# Editing an antibody Fv against NapD

The target was NapD, a gammaproteobacterial chaperone for periplasmic nitrate reductase.

Target sequence: MSLPEAHISSLLVQVSPEHLSQTQELILEFKEAEIYGVSEVGKIVVVLETQTEGFISDIIGKISDMPGVLGATMVYHQIDSEPTESAESTNLPPYKKECVSEEQV

Starting Fv: VH: EVQLVESGGGLVQPDGSLRLSCAVSGYTNFPYRVGNWIRQTPGKGLEWVASVQPFDDTYYNPSVKGRITISRDGSKNTFYLQMNSLRAEDTAVYYCAKEQKLRSSNAFDVWGQGTLVTVSS VL: DIQLTQSPSSLSASVGDRVTITCRASKSLRSFFGNYLNWYQQKPGRAPKLLIYAADNLQSGVPSRFSGSGSGTHFTLTISSLQPEDFATYYCQQNRYDPWTFGQGTKVEIK

The site was largely acidic, running from a helix bearing Gln22, Glu25, Leu26 and Glu29, through a loop at Phe30 and Lys31, to strands bearing Glu34, Tyr36, Val47 and Glu49. Antibody residues are marked heavy or light and numbered sequentially along each chain; unmarked residues are NapD's.

All structures and binding effects here were computed, not measured. Each variant was compared with its parent, the best design at the time.

## The light-chain loops and heavy CDR1

Under light R30S/R96Y, the predicted interface became neither stronger nor weaker, and the starting design remained the parent. Both arginines had only grazed NapD. Light Ser30 rested against Glu85 and light Tyr96 hydrogen-bonded to Glu49, but these new contacts brought no net benefit.

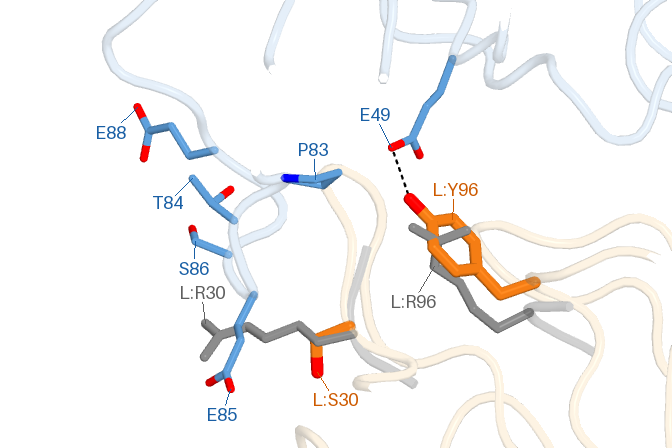
Light R30S/R96Y near Glu49, Thr84 and Glu85, with old side chains gray, new ones orange and target residues blue. In every panel, a dashed line is a polar contact in that particular model; the text counts only contacts that most of the models share.

Heavy T28I/light F32V was flagged as probably far looser than the parent and was dropped. Heavy Thr28 had only brushed Glu25, whereas light Phe32 had nestled among Ile8, Val47, Glu49, Ala87 and Leu92. No reliable pose emerged, but valine may have been too small for that mostly hydrophobic patch.

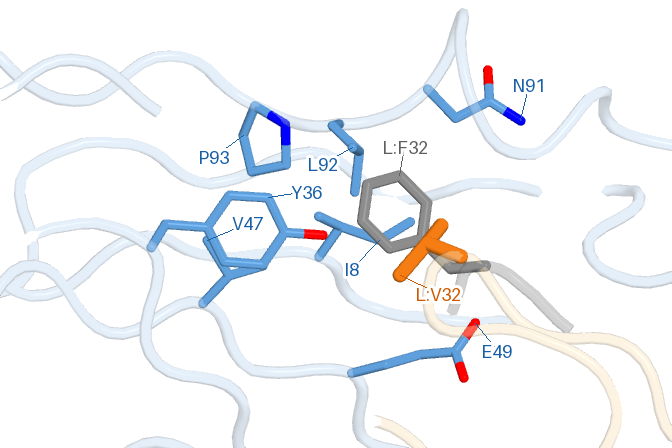
Light F32V with Ile8, Val47, Glu49 and Leu92.

Taken as a whole, heavy R33P/light S31N was predicted to bind far less tightly and was discarded. Heavy Arg33 had formed salt bridges with Glu25 and Glu29, and light Ser31 had hydrogen-bonded to Glu49. Proline removes the charge and constrains the backbone, a plausible cause, although the variant could not be placed with confidence.

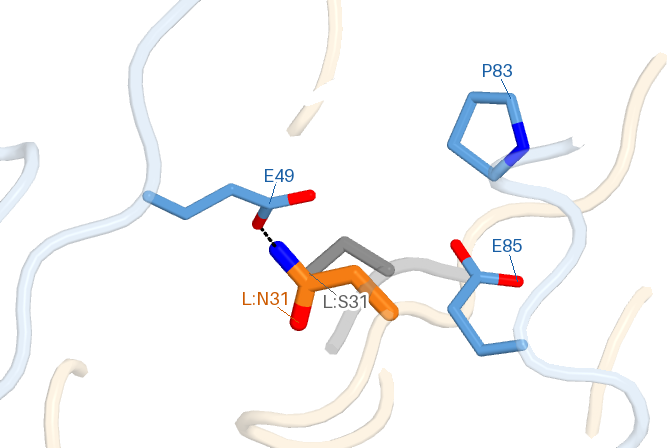
Light S31N with Glu49, Pro83 and Glu85.

Against NapD, the light F32I/F33H form performed worse in the model and was set aside. Light Phe33 had lain across Glu34, Tyr36 and the strand from Val47 to Glu49. The new pose was uncertain; smaller isoleucine and more polar histidine perhaps covered the strands less well than the paired phenylalanines.

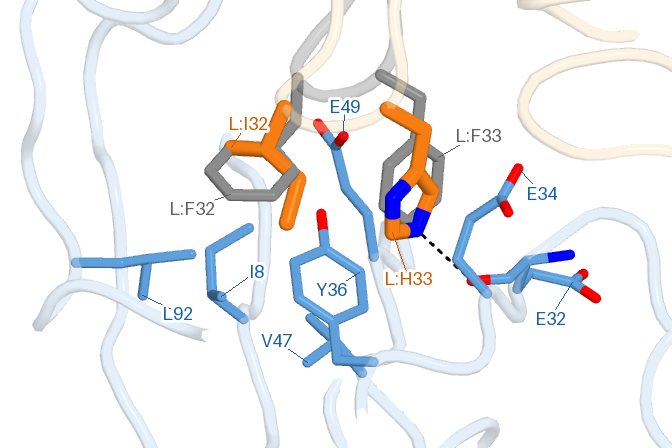
Light F32I/F33H with Ile8, Tyr36, Val47 and Glu49.

## The Gln22 helix and the Lys31 loop

According to the model, heavy N29Y/S104G likely enhanced binding, and it became the parent. Heavy Tyr29 kept the asparagine's hydrogen bond to Gln22 and its packing against Gln22 and Leu26. Heavy Gly104 kept the backbone bond to Glu34, while heavy Asn106 lost touch with Lys31. These contacts did not explain the gain, though a broader ring against the helix or a more flexible CDR3 could have contributed.

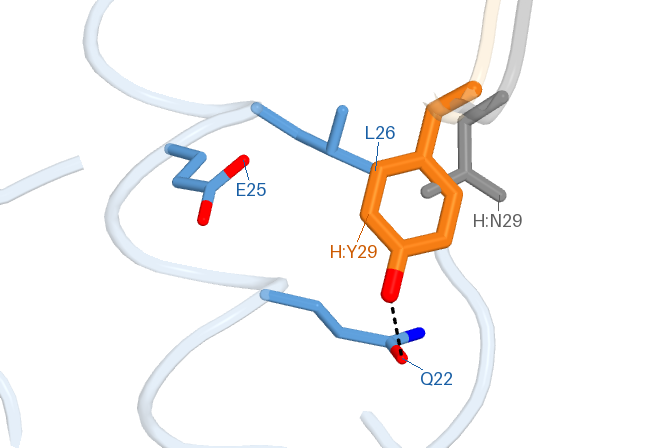
Heavy N29Y with Gln22, Glu25 and Leu26.

With heavy V34Y/light S31K, the computed interface became far weaker, so the parent stood. Heavy Val34 had sat against Glu29 and bonded to it through the backbone, where tyrosine may have been too bulky. The lysine replaced a hydrogen-bond partner of Glu49. Without a dependable pose, the cause stayed unresolved.

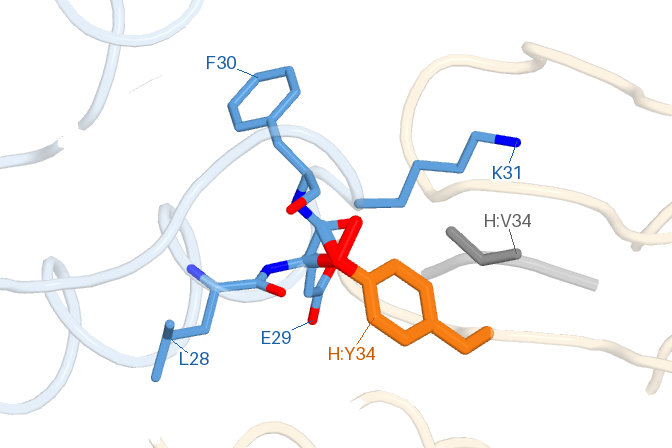
Heavy V34Y with Glu29, Phe30 and Lys31.

Heavy Y59R/light N57G registered as probably tighter in the model and was carried forward. Heavy Tyr59 had scarcely reached Lys31; the arginine formed a salt bridge with Glu32, despite lying near Lys31's positive charge. Heavy Arg33 gained contact with Leu26, and heavy Lys101 moved its hydrogen bonding from the backbone of Glu29 to that of Phe30 and Lys31. Light position 57 had no lasting contact before or after, making the arginine the likelier, though unproven, contributor.

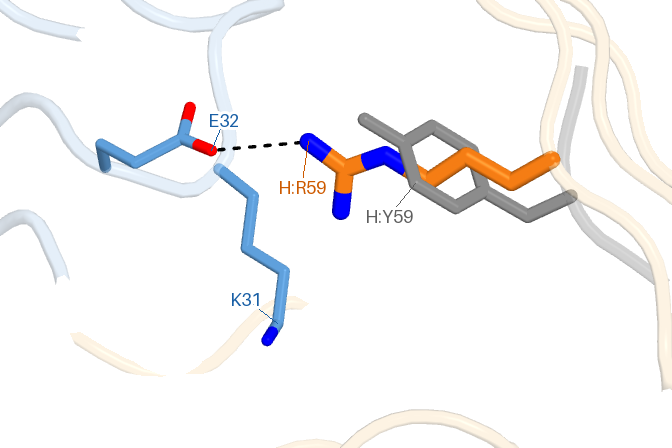
Heavy Y59R with Lys31 and Glu32.

As a pair, heavy Y29F/light Y97E was expected to bind about as tightly as the parent and was not adopted. Heavy Phe29 stayed against Gln22 and Leu26 but lacked the tyrosine's Gln22 hydrogen bond and Pro67 contact. Light position 97 never steadily engaged NapD. The ring at heavy position 29 thus seemed to matter more than its hydroxyl.

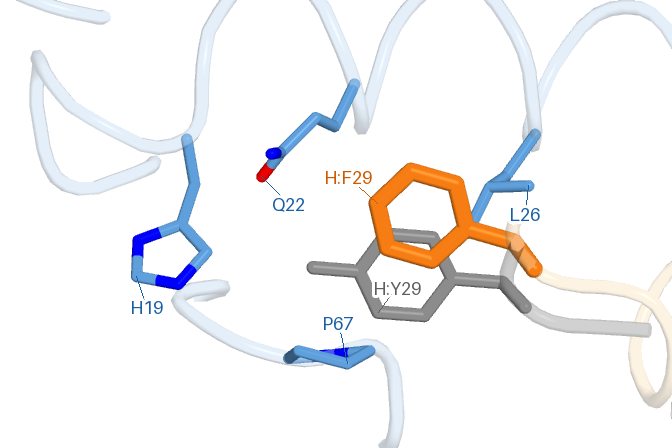
Heavy Y29F with Gln22, Leu26 and Pro67.

The heavy P54K/light W100E form fared far worse in prediction and was dropped. Heavy Pro54 had leaned on Glu29 and Phe30, and light Trp100 on Lys31. No trustworthy pose resulted. Losing the tryptophan's broad face may have cost more than a glutamate near Lys31 could repay.

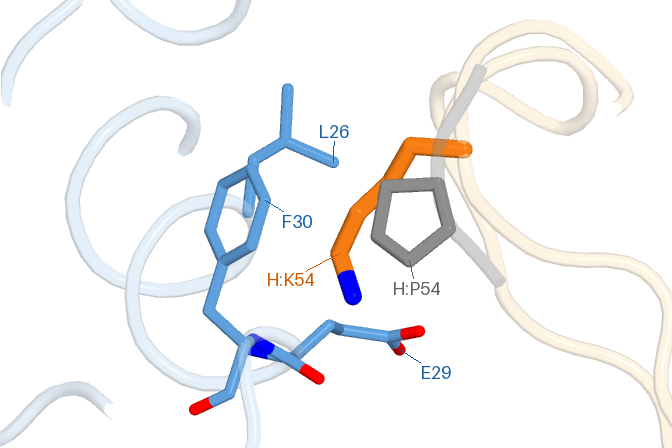
Heavy P54K with Leu26, Glu29 and Phe30.

By the model's account, heavy P54E/E99R likely had no effect on binding, and the parent was retained. Heavy Glu54 still touched Phe30 but approached the like-charged Glu32, and heavy Arg59 lost its salt bridge. Heavy Arg99, unlike the glutamate it replaced, bonded to the backbone of Leu28 and Glu29. Gains and losses may have cancelled; in this pairing, the proline was dispensable.

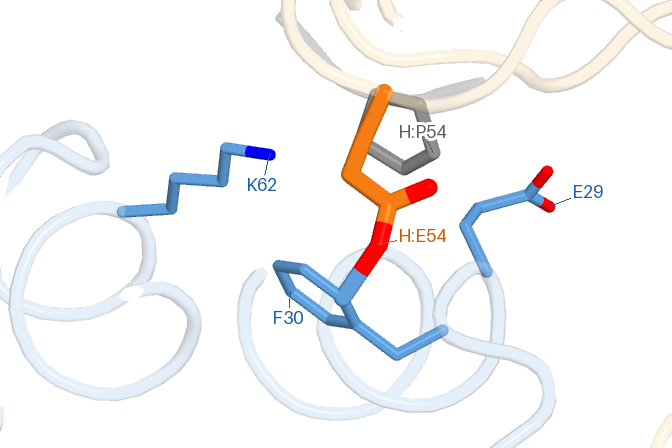
Heavy P54E with Glu29, Phe30 and Lys62.

Under heavy Y29H/G104R, the modelled interface weakened, and neither edit was kept. Heavy His29 preserved the Gln22 hydrogen bond but no longer reached Pro67. Heavy Arg104 lay against Glu34 without the glycine's backbone bond, and heavy Lys101 lost its bonds to Phe30 and Lys31. Backbone fit here may have mattered more than added positive charge.

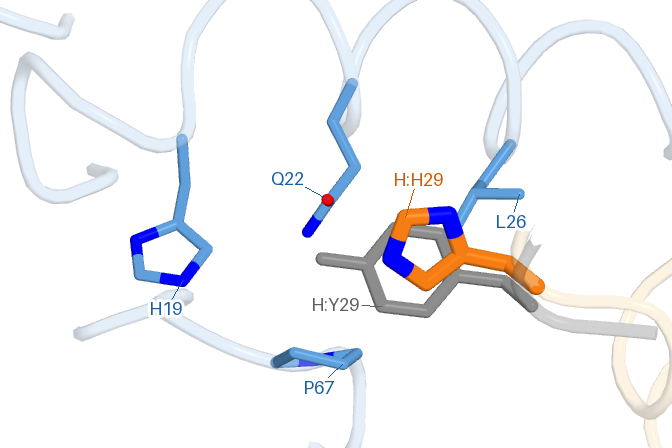
Heavy Y29H with Gln22, Leu26 and Pro67.

## The strands and the surface around Glu29

Light F33L/N95I was flagged by the model as probably much looser and was rejected. Light Leu33 retained Glu34 and Glu49 but gave up the phenylalanine's contacts with Ala33, Tyr36, Val47 and Leu48. Light Ile95 lacked the asparagine's backbone bond to Lys31, and light Phe32 lost its own to Glu49. Leucine appeared unable to span the strands, though either edit could have driven the loss.

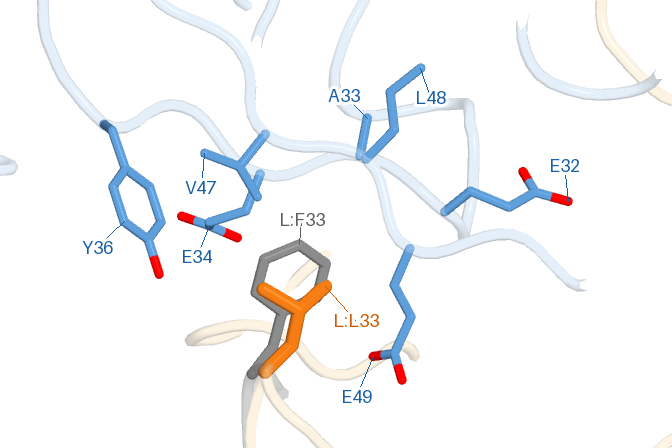
Light F33L with Glu34, Tyr36, Val47 and Glu49.

Taken together, heavy R33Y/G104H was predicted to bind far less tightly, leaving the parent in place. Tyrosine could not replace the salt bridges from heavy Arg33 to Glu25 and Glu29, and histidine added bulk where heavy Gly104 had bonded to Glu34. Both explanations remained inferences, since the pose was unresolved.

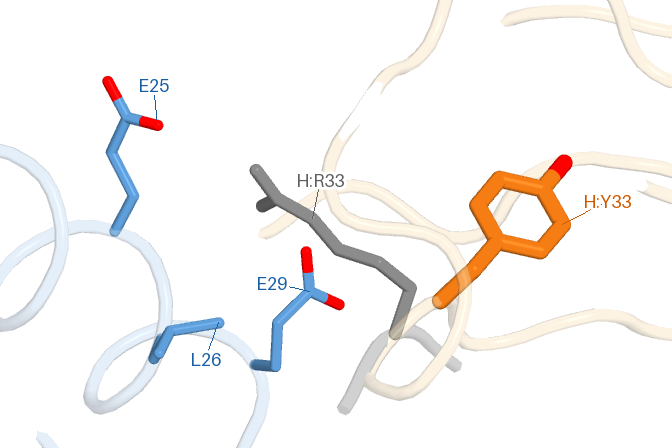
Heavy R33Y with Glu25, Leu26 and Glu29.

Against NapD, the heavy E99S/N106F form was computed to perform better, and it became the parent. Heavy Asn106 had by then regained contact with Lys31 alone, whereas phenylalanine spread across Glu29, Phe30 and Lys31. Heavy Lys101 gained a salt bridge to Glu34, and heavy Thr28 took over the Gln22 hydrogen bond from heavy Tyr29. Heavy position 99 made no steady contact either way, but removing its negative charge may also have helped against this acidic site.

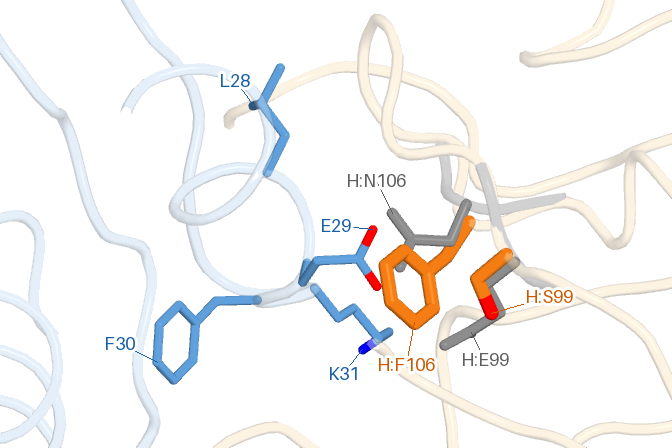
Heavy E99S/N106F with Leu28, Glu29, Phe30 and Lys31.

## The helical face and flanking loops

The model indicated that heavy F55W/K101Y likely diminished binding greatly, and it was discarded. Heavy Phe55 had rested on Lys62 and Asp65, while heavy Lys101 had engaged Glu34 and the Lys31 backbone. No convincing pose was found; the lost charge or crowding by the larger rings could have been responsible.

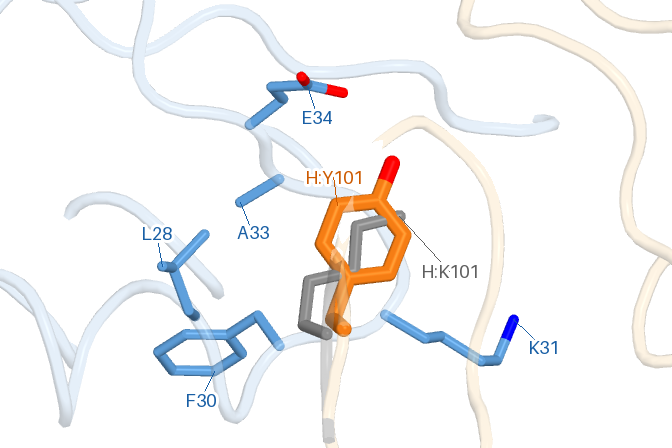
Heavy K101Y with Leu28, Lys31 and Glu34.

With heavy Y29L/light R30N, the predicted interface became far weaker, and the parent stayed. Heavy Leu29 kept none of the tyrosine's steady contacts with Gln22, Leu26 and Pro67, again suggesting that a ring suited this spot. Light Asn30 merely skimmed Thr84, whereas the arginine in this parent had bonded to the Glu85 backbone. Heavy Lys101 also lost its salt bridge.

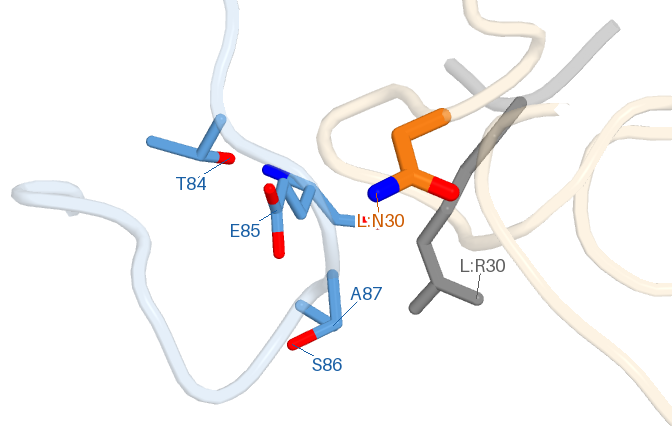
Light R30N with Thr84, Glu85 and Ser86.

Heavy R33K/L102F came out of the model as probably looser and was not retained. Heavy Lys33 preserved the salt bridges to Glu25 and Glu29 but lost Leu26, hinting that arginine offered shape as well as charge. Heavy Phe102 lost the leucine's faint contact with Glu34, and the bridge from heavy Lys101 to Glu34 disappeared, so CDR3 may have shared the blame.

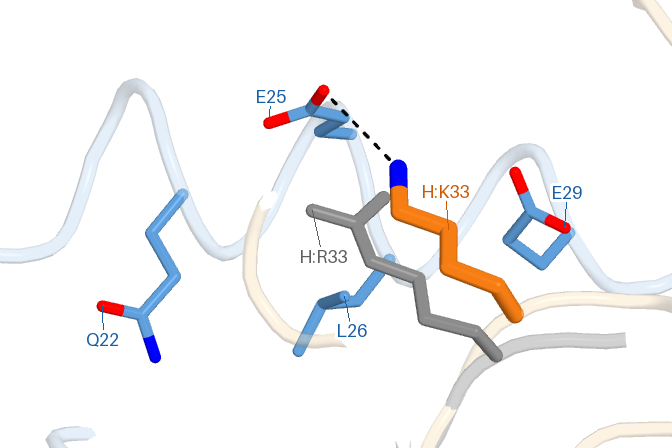
Heavy R33K with Glu25, Leu26 and Glu29.

Considered whole, heavy T28R/F55P was expected to bind less tightly and was dropped. Heavy Arg28 lost the threonine's hydrogen bond to Gln22. Heavy Pro55 kept Lys62 but not Asp65, and neighbouring heavy Pro54 came away from Glu29 and Phe30, perhaps because consecutive prolines reshaped the loop.

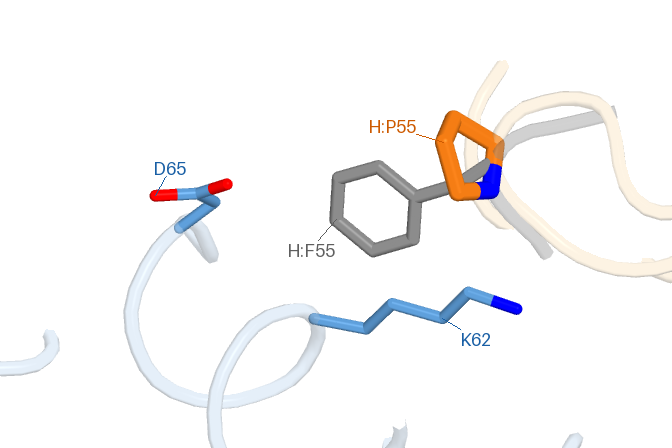
Heavy F55P with Lys62 and Asp65.

## The whole interface

The best design combined heavy N29Y/Y59R/E99S/S104G/N106F with light N57G. Its predicted binding was far better than the starting design's, with moderate confidence in the modelled interface.

Final Fv: VH: EVQLVESGGGLVQPDGSLRLSCAVSGYTYFPYRVGNWIRQTPGKGLEWVASVQPFDDTRYNPSVKGRITISRDGSKNTFYLQMNSLRAEDTAVYYCAKSQKLRGSFAFDVWGQGTLVTVSS VL: DIQLTQSPSSLSASVGDRVTITCRASKSLRSFFGNYLNWYQQKPGRAPKLLIYAADGLQSGVPSRFSGSGSGTHFTLTISSLQPEDFATYYCQQNRYDPWTFGQGTKVEIK

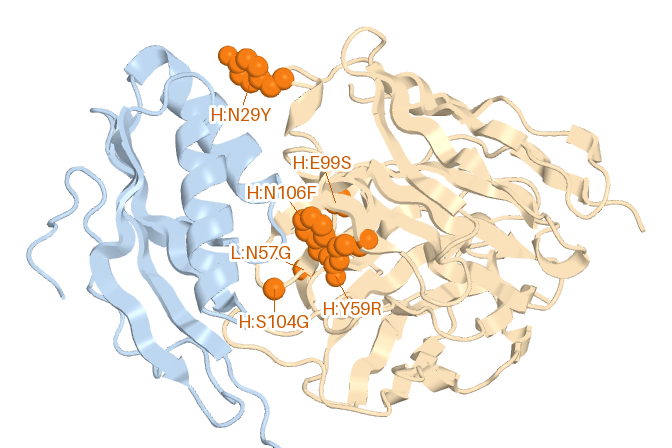
The final complex, with NapD pale blue, the Fv pale orange and side chains that differ from the start as orange spheres.

The predictions favored aromatic side chains across the site: heavy Tyr29 or Phe29 against Gln22 and Leu26, heavy Phe106 over the Lys31 loop, heavy Phe55 against Lys62 and Asp65, and light Phe32 and Phe33 on the strands. They also favored well-placed positive charge, with heavy Arg33 facing Glu25 and Glu29 and heavy Lys101 facing Glu34. Heavy Arg59 accompanied a gain, although its Glu32 salt bridge was absent from the final model. Compact heavy Val34 and Gly104 suited the places where the antibody's backbone bonded to NapD.

The predictions disfavored trading those rings for aliphatic side chains, replacing heavy Arg33, heavy Lys101 or light Trp100, and putting bulky residues at heavy positions 34 and 104. Because every variant carried paired edits, each single-position preference remained an inference.